Engineer: A glutamine in a target loop stands out, with light-chain backbone hydrogen bonds converging on it. The target is the molybdopterin synthase sulfur carrier subunit from Gammaproteobacteria: MASRGQSVKVLFFAKLREQLGSSGLELDIPACTVAELKQALITHSQGAWREALEQDNLICAVNQGVAHDQRQVEPGDEVAFFPPVTGG

The starting binder is an antibody Fv, numbered sequentially along each chain: VH: EVQLVQSGAEVKKPGESLKISCKGSGYHRFVSLDGWVRQMPGKGLEWMGIIDLFFSEIRYSPSFQGQVTISADKSITTAYLQWSSLKASDTAMYYCARGGEEPKYTFAYWGQGTLVTVSS VL: DIVMTQTPLSSPVTLGQPASISCRSSQSLVNGDGDNTLSWLQQRPGQPPRLLIYKASNRFSGVPDRFSGSGAGTDFTLKISRVEAEDVGVYYCMQNLNKTYTFGGGTKVEIK

This is the structural model for those sequences.
């Protein structure tokens, strides 16, 4: 049954905020994989976000659990993206 | 394969409100984009605005900002264009357009048009 | 605002002969992926617009191969290799960079 919490909440953290010019957004999109969500975000930005979102070792969490590109994202989920962890 | 059906022709008086609709068979998987285009009698095409339901984003052409309201209901795959107070200069054909599977954000599919006539 | 300028305003052609329509934008239409965000539309008399070409040169589904698009950046061309009677109408270029849209003024193609 559909509910009021049917959006996907996307959050960007650390230097990704500056790279993307955004701290996050909400999407009303059907269930998809993390990979598909990234592509939707890249398409939305008309390619401007591709470099940041396709970088190696980008960290993704779905509902506060670290997730890989095949992880299912459903309406109501929270998806957070973090830049790769470096030694400094 | 996307078919867009617009609401029927309207004859209105200045000062009246109006909401016209555009219903399609569905949105593309990751693109929920509807656009509205005006064509005044004997004139070219003018972009009025778009709504992107997936990103909760409405953008208006500067010429139409504050003049109309664009909305949509994704559950019935329908976009709307509405005026709170029509003017005689609003007499025109109004087209809806929808993004497709490829390309995204281009007006790939078009409705048949809704003729709006505003006269005393 | 991006201004789109189309030439010619009218293109009378003989059946079976080529037609060529030019569109120039006031700024580059290349997006973050390197795509030219330029489309060509056809509007036959009494009909809604129909997409012909997107990304400057890609033919949309169902569009005959006598229609071709070329160009990049700010200068674009639509060609009809052999004009047929059903090609009569007004042709528009349209840009969609950054989810904003501008149409050219239109080019009327007619049979002489």
């Amino acid at each position: 049954m559909a509910s009021r919490g049917q959006s996907v909440k996307v959050l960007f953290f650390a230097k990704l905020r500056e790279q993307l010019g955004s701290s996050g957004l909400e999407l009303d999109i059907p269930a998809c994989t993390v990979a598909e969500l990234k592509q939707a975000l890249i398409t939305h930005s008309q390619g401007a976000w591709r470099e940041a979102l396709e970088q190696d070792n980008l960290i993704c969490a779905v509902n506060q659990g670290v997730a890989h590109d095949q992880r299912q994202v459903e309406p109501g989920d929270e998806v957070a993206f973090f830049p790769p962890v470096t030694g400094g | 394969e996307v078919q867009l059906v617009q609401s029927g022709a309207e004859v209105k008086k200045p000062g009246e409100s109006l909401k016209i609709s555009c219903k399609g068979s569905g949105y593309h998987r990751f693109v929920s984009l509807d656009g509205w285009v005006r064509q005044m009698p004997g004139k070219g095409l003018e972009w009025m605005g778009i709504i992107d339901l997936f990103f909760s984003e409405i953008r208006y052409s500067p010429s139409f900002q504050g003049q109309v309201t664009i909305s949509a209901d994704k559950s019935i795959t329908t976009a709307y264009l509405q005026w709170s107070s029509l003017k005689a200069s609003d007499t025109a054909m109004y087209y809806c357009a929808r993004g497709g599977e490829e390309p995204k954000y281009t007006f790939a599919y078009w409705g048949q048009g809704t003729l709006v006539t505003v006269s005393s | 605002d991006i201004v789109m300028t189309q030439t010619p305003l009218s293109s009378p052609v003989t059946l079976g002969q080529p037609a060529s329509i030019s569109c120039r934008s006031s700024q580059s239409l290349v997006n973050g992926d390197g795509d030219n965000t330029l489309s060509w539309l056809q509007q036959r008399p009494g009909q809604p617009p129909r997409l012909l070409i997107y990304k400057a040169s890609n033919r949309f589904s169902g569009v005959p191969d006598r229609f071709s698009g070329s160009g990049a950046g700010t200068d674009f061309t639509l060609k009809i290799s052999r004009v047929e009677a059903e090609d009569v109408g007004v042709y528009y270029c349209m840009q969609n960079l950054n989810k904003t849209y501008t149409f050219g003024g239109g080019t009327k193609v007619e049979i002489k």

Analyst: That is target Gln46. The heavy chain covers a helix ending at target His44 and the strand and loop around target Asp28. All structures and outcomes here are computed rather than measured.

Engineer: Would heavy-chain S56K and E57D, in CDR-H2, likely compromise the binder's hold?

Analyst: Unlikely; the hold is predicted to tighten. Ser56 only grazes target Glu26, whereas the longer, positive lysine forms a salt bridge with it. Position 57 brushes target His44 either way. The bridge plausibly helps, though neither mutation is isolated. Both enter the running best.

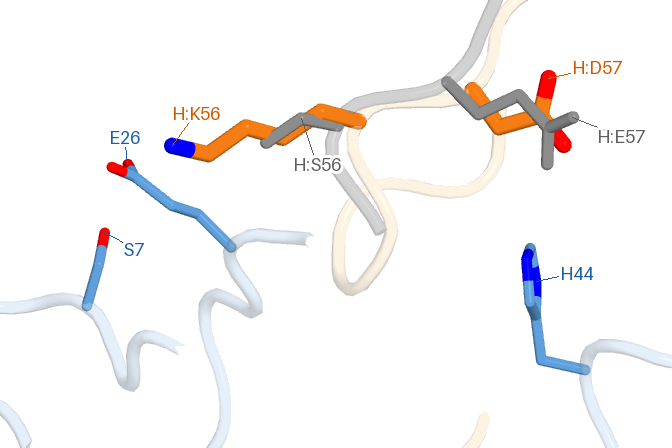
Heavy-chain S56K and E57D, old side chains gray and new ones orange, with target Ser7, Glu26 and His44 in blue. Only one of the repeated predictions is pictured each time, with dashes for its possible hydrogen bonds; the text follows the consensus of the predictions, so the two can differ.

Engineer: Does heavy-chain Y105W, in CDR-H3, raise, lower or preserve binding?

Analyst: It lowers predicted binding. Tyr105 rests against target Thr43 and His44. The larger tryptophan keeps both, reaches Gln46 and hydrogen-bonds to the Thr43 backbone, so the contacts don't explain the decline. Tyrosine stays.

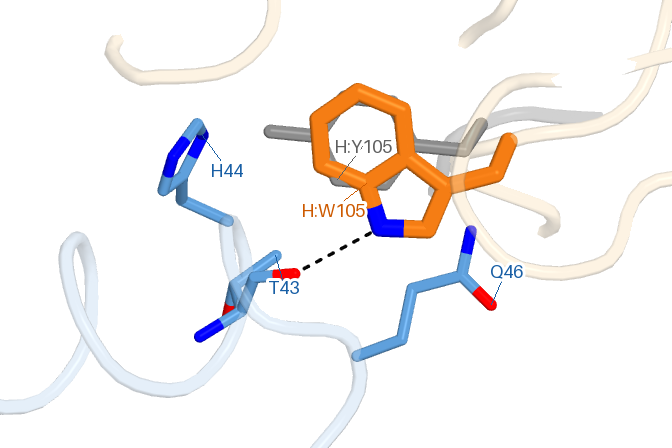
Heavy-chain Y105W with target Thr43, His44 and Gln46.

Engineer: Is heavy-chain R29G in CDR-H1, with light-chain D33Y in CDR-L1, a gain-of-affinity pair?

Analyst: No, predicted affinity falls sharply, and neither is kept. Heavy-chain Arg29 forms a salt bridge with target Glu36 and hydrogen-bonds to the Ala31 backbone. Light-chain Asp33 lies against target Gly47 and pairs with Arg50. The variant cannot be placed reliably, perhaps because both charge pairs are removed.

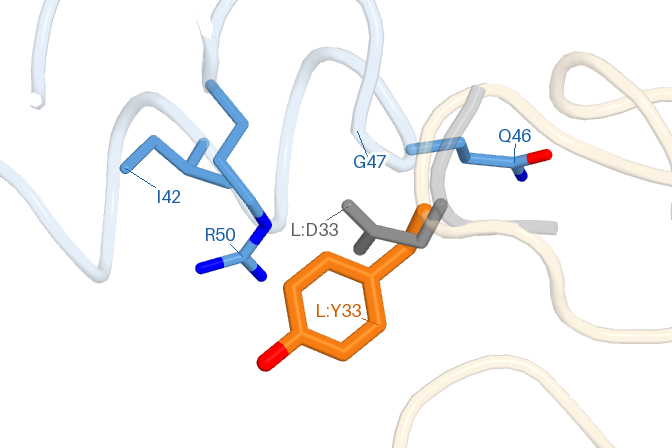
Light-chain D33Y, laid onto the earlier pose, with target Ile42, Gln46, Gly47 and Arg50.

Engineer: Would heavy-chain F54K in CDR-H2, with light-chain G32S in CDR-L1, weaken the hold?

Analyst: Yes, a severe loss is predicted, so both are dropped. Heavy-chain Phe54 covers target Asp28 and Ile29 and bonds backbone to backbone with Asp28, as light-chain Gly32 does with target Gln46. No dependable pose emerges. Lysine may put charge where nonpolar packing is needed, or serine may crowd the glycine's close approach.

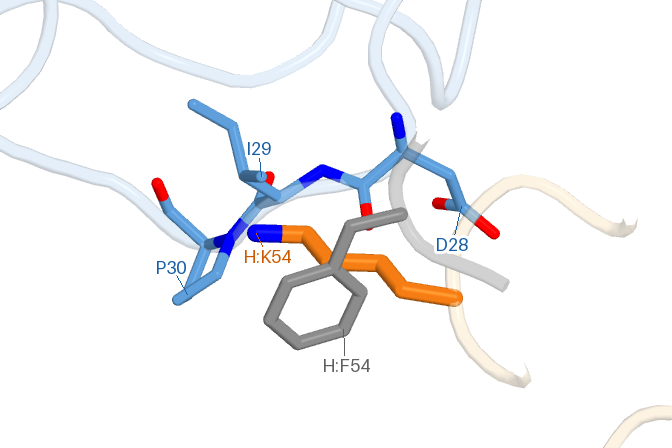
Heavy-chain F54K, laid onto the earlier pose, with target Asp28, Ile29 and Pro30.

Engineer: Does heavy-chain Y105L, with light-chain L97S in CDR-L3, raise, lower or preserve binding?

Analyst: It greatly lowers modelled binding, and the running best stands. The heavy chain gives up its aromatic ring against target Thr43 and His44, while light-chain Leu97 only skims target Gln46. The new arrangement is uncertain, and the two effects can't be separated.

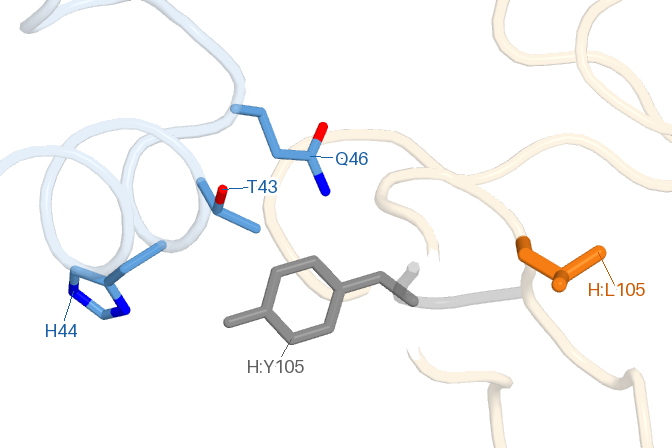
Heavy-chain Y105L, laid onto the earlier pose, with target Thr43, His44 and Gln46.

Engineer: Is heavy-chain Y105H alone a gain-of-affinity mutation?

Analyst: No, expected affinity drops steeply, with no trustworthy pose. Histidine's smaller, more polar ring may be a poor substitute against target Thr43 and His44. Tyr105 remains.

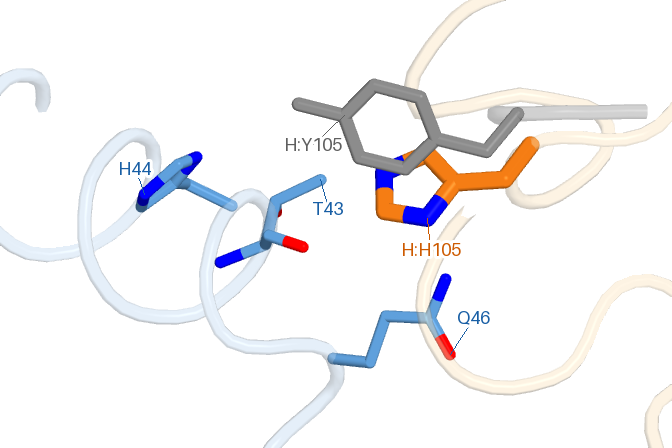
Heavy-chain Y105H, laid onto the earlier pose, with target Thr43, His44 and Gln46.

Engineer: Would light-chain L97S and N98T, both in CDR-L3, compromise the hold?

Analyst: Yes, badly, according to the prediction, and neither carries forward. Asn98 hydrogen-bonds through its backbone to target Gln46, which Leu97 hardly meets. The variant's contacts are unresolved. Branched threonine or the loss of leucine's bulk might reshape the loop presenting that backbone.

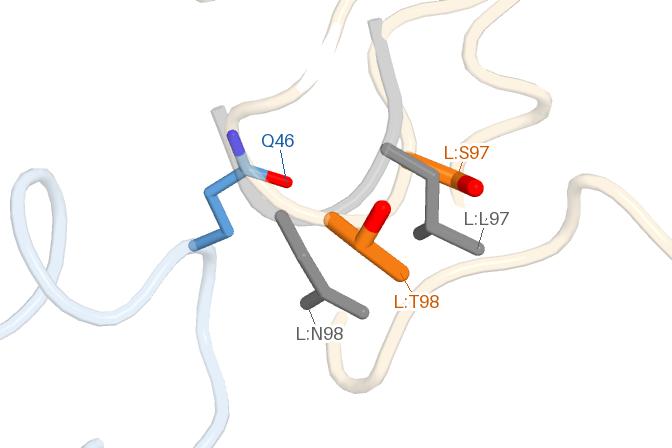
Light-chain L97S and N98T, laid onto the earlier pose, with target Gln46.

Engineer: Do light-chain G32K and T37S, in CDR-L1, raise, lower or preserve binding?

Analyst: They lower predicted binding drastically and are set aside. Gly32 shares a backbone hydrogen bond with target Gln46, while Thr37 makes only glancing contact there. No reliable complex is modelled. Both variants replacing this glycine fare poorly, suggesting a need for its small size or flexibility, but each carries another mutation.

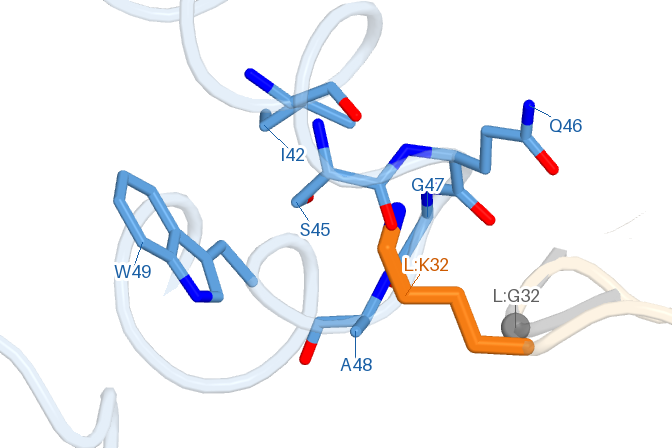
Light-chain G32K, laid onto the earlier pose, with target Ile42, Ser45, Gln46, Gly47, Ala48 and Trp49.

Engineer: Is heavy-chain F54I a gain-of-affinity mutation?

Analyst: Yes, predicted affinity improves. Isoleucine keeps the backbone bond and packing with target Asp28 but leans on Leu27 instead of Ile29, which heavy-chain Phe30 now picks up. A compact, branched hydrophobic residue may fit better beside the target strand. F54I joins the running best.

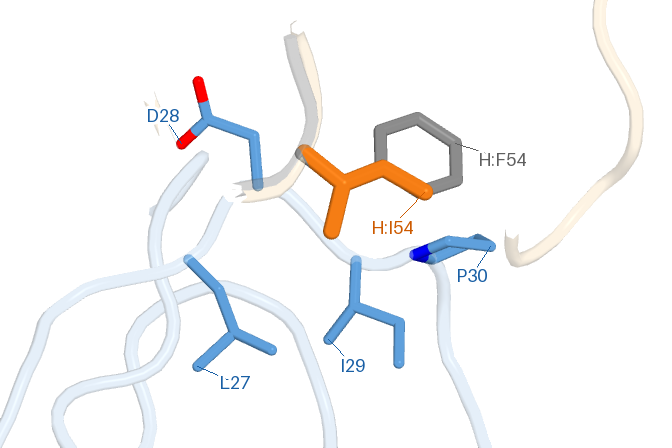
Heavy-chain F54I with target Leu27, Asp28, Ile29 and Pro30.

Engineer: Would heavy-chain L53R and D57Y, in CDR-H2, loosen the hold?

Analyst: Unlikely; the modelled hold stays about the same. Position 53 scarcely reaches target Asp28 as either residue. Tyr57 settles against target His44, which aspartate only brushes, but heavy-chain framework Lys74 loses its hydrogen bond to the target Asp28 backbone. These changes may cancel, and the running best is unchanged.

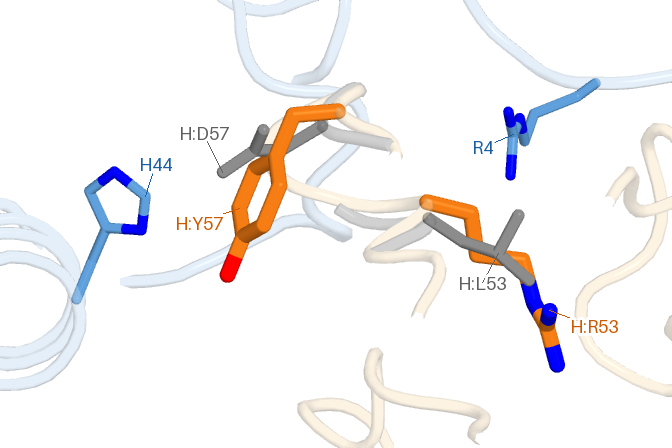
Heavy-chain L53R and D57Y with target Arg4 and His44.

Engineer: With Ile54 in the heavy chain, does heavy-chain Y105W raise, lower or preserve binding?

Analyst: It again lowers predicted binding and is left out. Tryptophan bonds to the target Thr43 backbone and trades His44 packing for Gln46. Heavy-chain Phe55 loses target Leu41, and heavy-chain Lys56 loses a salt bridge to target Asp28. The bigger ring may shift the binder's seating.

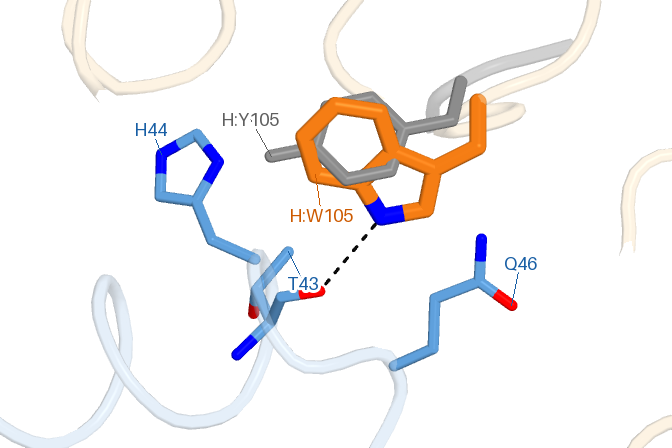
Heavy-chain Y105W with target Thr43, His44 and Gln46.

Engineer: Is light-chain N31Y, in CDR-L1, a gain-of-affinity mutation?

Analyst: No, computed affinity is far lower, so Asn31 stays. Both residues lie against target Gln46, but with tyrosine, light-chain Gly32 loses its backbone bond there, and heavy-chain Phe55 loses target Ala40 and Leu41. The added bulk seems to disturb both chains' contacts.

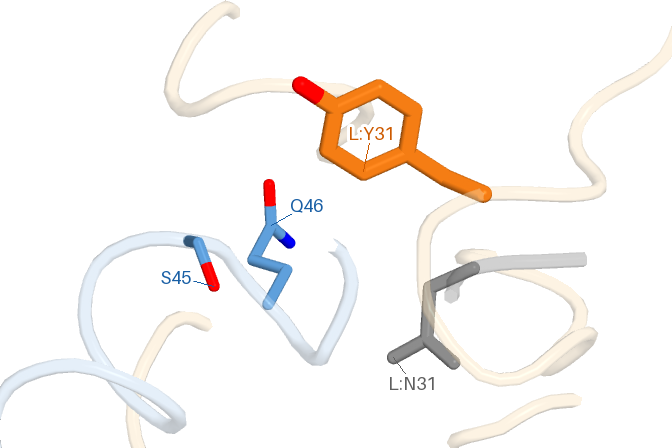
Light-chain N31Y with target Ser45 and Gln46.

Engineer: Would heavy-chain F30Y, in CDR-H1, compromise the hold?

Analyst: Yes, the expected hold is much weaker, with no convincing pose. Phe30 nestles among target Ile29, Pro30, Cys32 and Glu36. Tyrosine adds only a hydroxyl, which may lack room or a bonding partner in this largely nonpolar patch. Phenylalanine is retained.

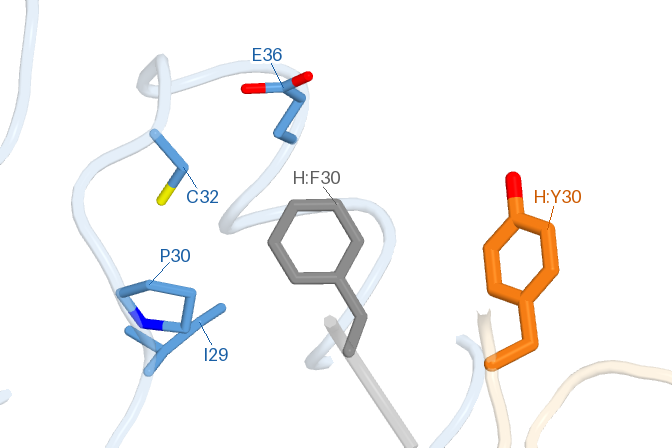
Heavy-chain F30Y, laid onto the earlier pose, with target Ile29, Pro30, Cys32 and Glu36.

Engineer: Does heavy-chain F55W, in CDR-H2, raise, lower or preserve binding?

Analyst: It lowers predicted binding sharply, so Phe55 stays. Both rings contact target Leu25, Leu27, Ala40, Leu41 and His44, between strand and helix, but heavy-chain Lys56 loses its bridge to target Asp28. Tryptophan may be too bulky, though the contacts hardly explain so large a loss.

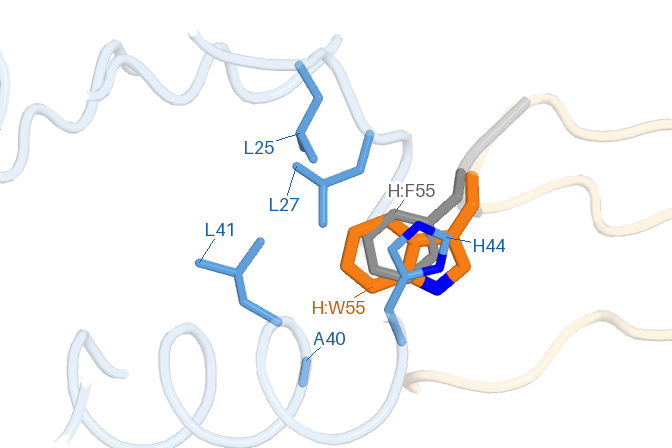
Heavy-chain F55W with target Leu25, Leu27, Ala40, Leu41 and His44.

Engineer: Is heavy-chain P103D, in CDR-H3, a gain-of-affinity mutation?

Analyst: Yes, modelled affinity improves, making this the running best. Neither residue touches the target consistently, so the effect is probably indirect, perhaps from releasing proline's backbone constraint. Heavy-chain Tyr105 moves from target Thr43 and His44 to Gln46, heavy-chain Ile54 gains target Ile29, and light-chain Lys99 adds a hydrogen bond to the target His44 backbone.

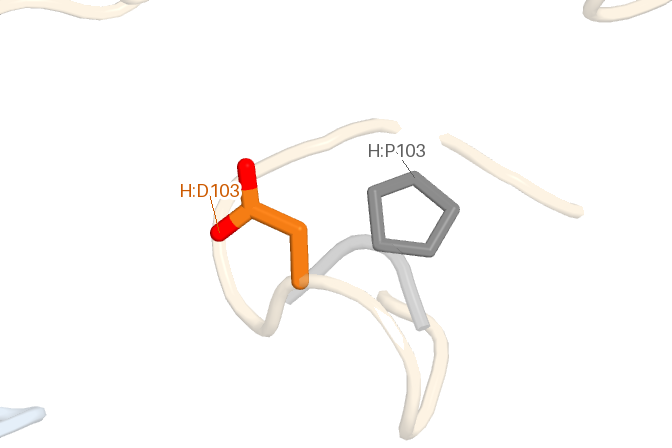
Heavy-chain P103D, with no target residue close enough to draw.

Engineer: Would heavy-chain K56N, with light-chain N96L in CDR-L3, weaken the hold?

Analyst: Yes, a weaker hold is predicted, and neither is adopted. Heavy-chain Lys56 bridges target Glu26 and Asp28 and hydrogen-bonds to Ser7; neutral asparagine offers only a hydrogen bond to Asp28. Light-chain Leu96 lacks Asn96's backbone bond to target Gln46. Heavy-chain Tyr105 regains target Thr43, while heavy-chain Ile54 loses packing against target Asp28. Either mutation could be responsible.

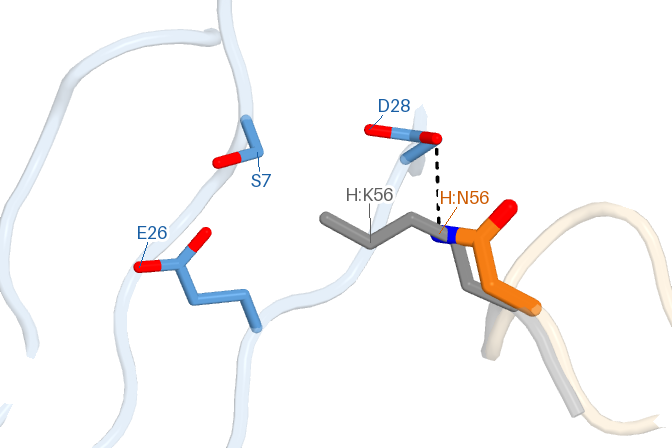
Heavy-chain K56N with target Ser7, Glu26 and Asp28.

Engineer: Which variant is best overall?

Analyst: The one carrying heavy-chain F54I, S56K, E57D and P103D. Its predicted binding is far better than the start's, and its interface is modelled confidently: VH: EVQLVQSGAEVKKPGESLKISCKGSGYHRFVSLDGWVRQMPGKGLEWMGIIDLIFKDIRYSPSFQGQVTISADKSITTAYLQWSSLKASDTAMYYCARGGEEDKYTFAYWGQGTLVTVSS VL: DIVMTQTPLSSPVTLGQPASISCRSSQSLVNGDGDNTLSWLQQRPGQPPRLLIYKASNRFSGVPDRFSGSGAGTDFTLKISRVEAEDVGVYYCMQNLNKTYTFGGGTKVEIK

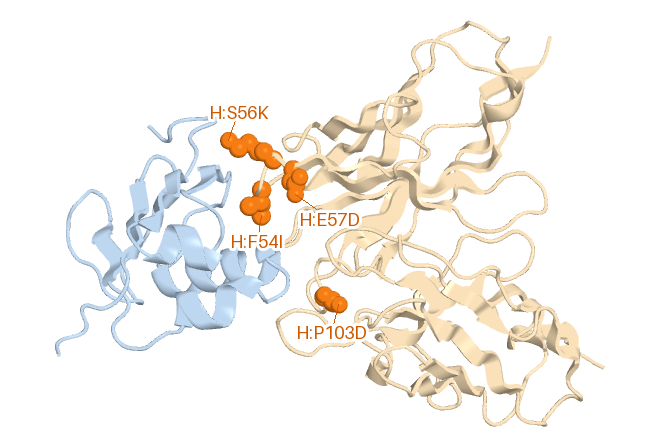
The whole final complex, target pale blue and binder pale orange, with side chains that differ from the start as orange spheres.

Engineer: What does this target want from a binder?

Analyst: The predictions favor closely sized hydrophobic residues on the heavy chain: Phe30 against target Ile29 and Pro30, Ile54 along target Leu27 to Ile29, and Phe55 between strand and helix. They also favor complementary charges, although that evidence comes from paired mutations: heavy-chain Lys56 by target Glu26 and Asp28, heavy-chain Arg29 by target Glu36, and light-chain Asp33 by target Arg50.

Around target Gln46, they favor a small light-chain Asn31 and intact backbone bonds from light-chain Gly32, Asn96, Asn98 and Lys99. In the heavy chain, they prefer tyrosine at 105 and aspartate over proline at 103. They disfavor extra bulk at heavy-chain 30, 55 and 105 or light-chain 31, even where the larger residue keeps its own contacts, as well as the smaller histidine at heavy-chain 105.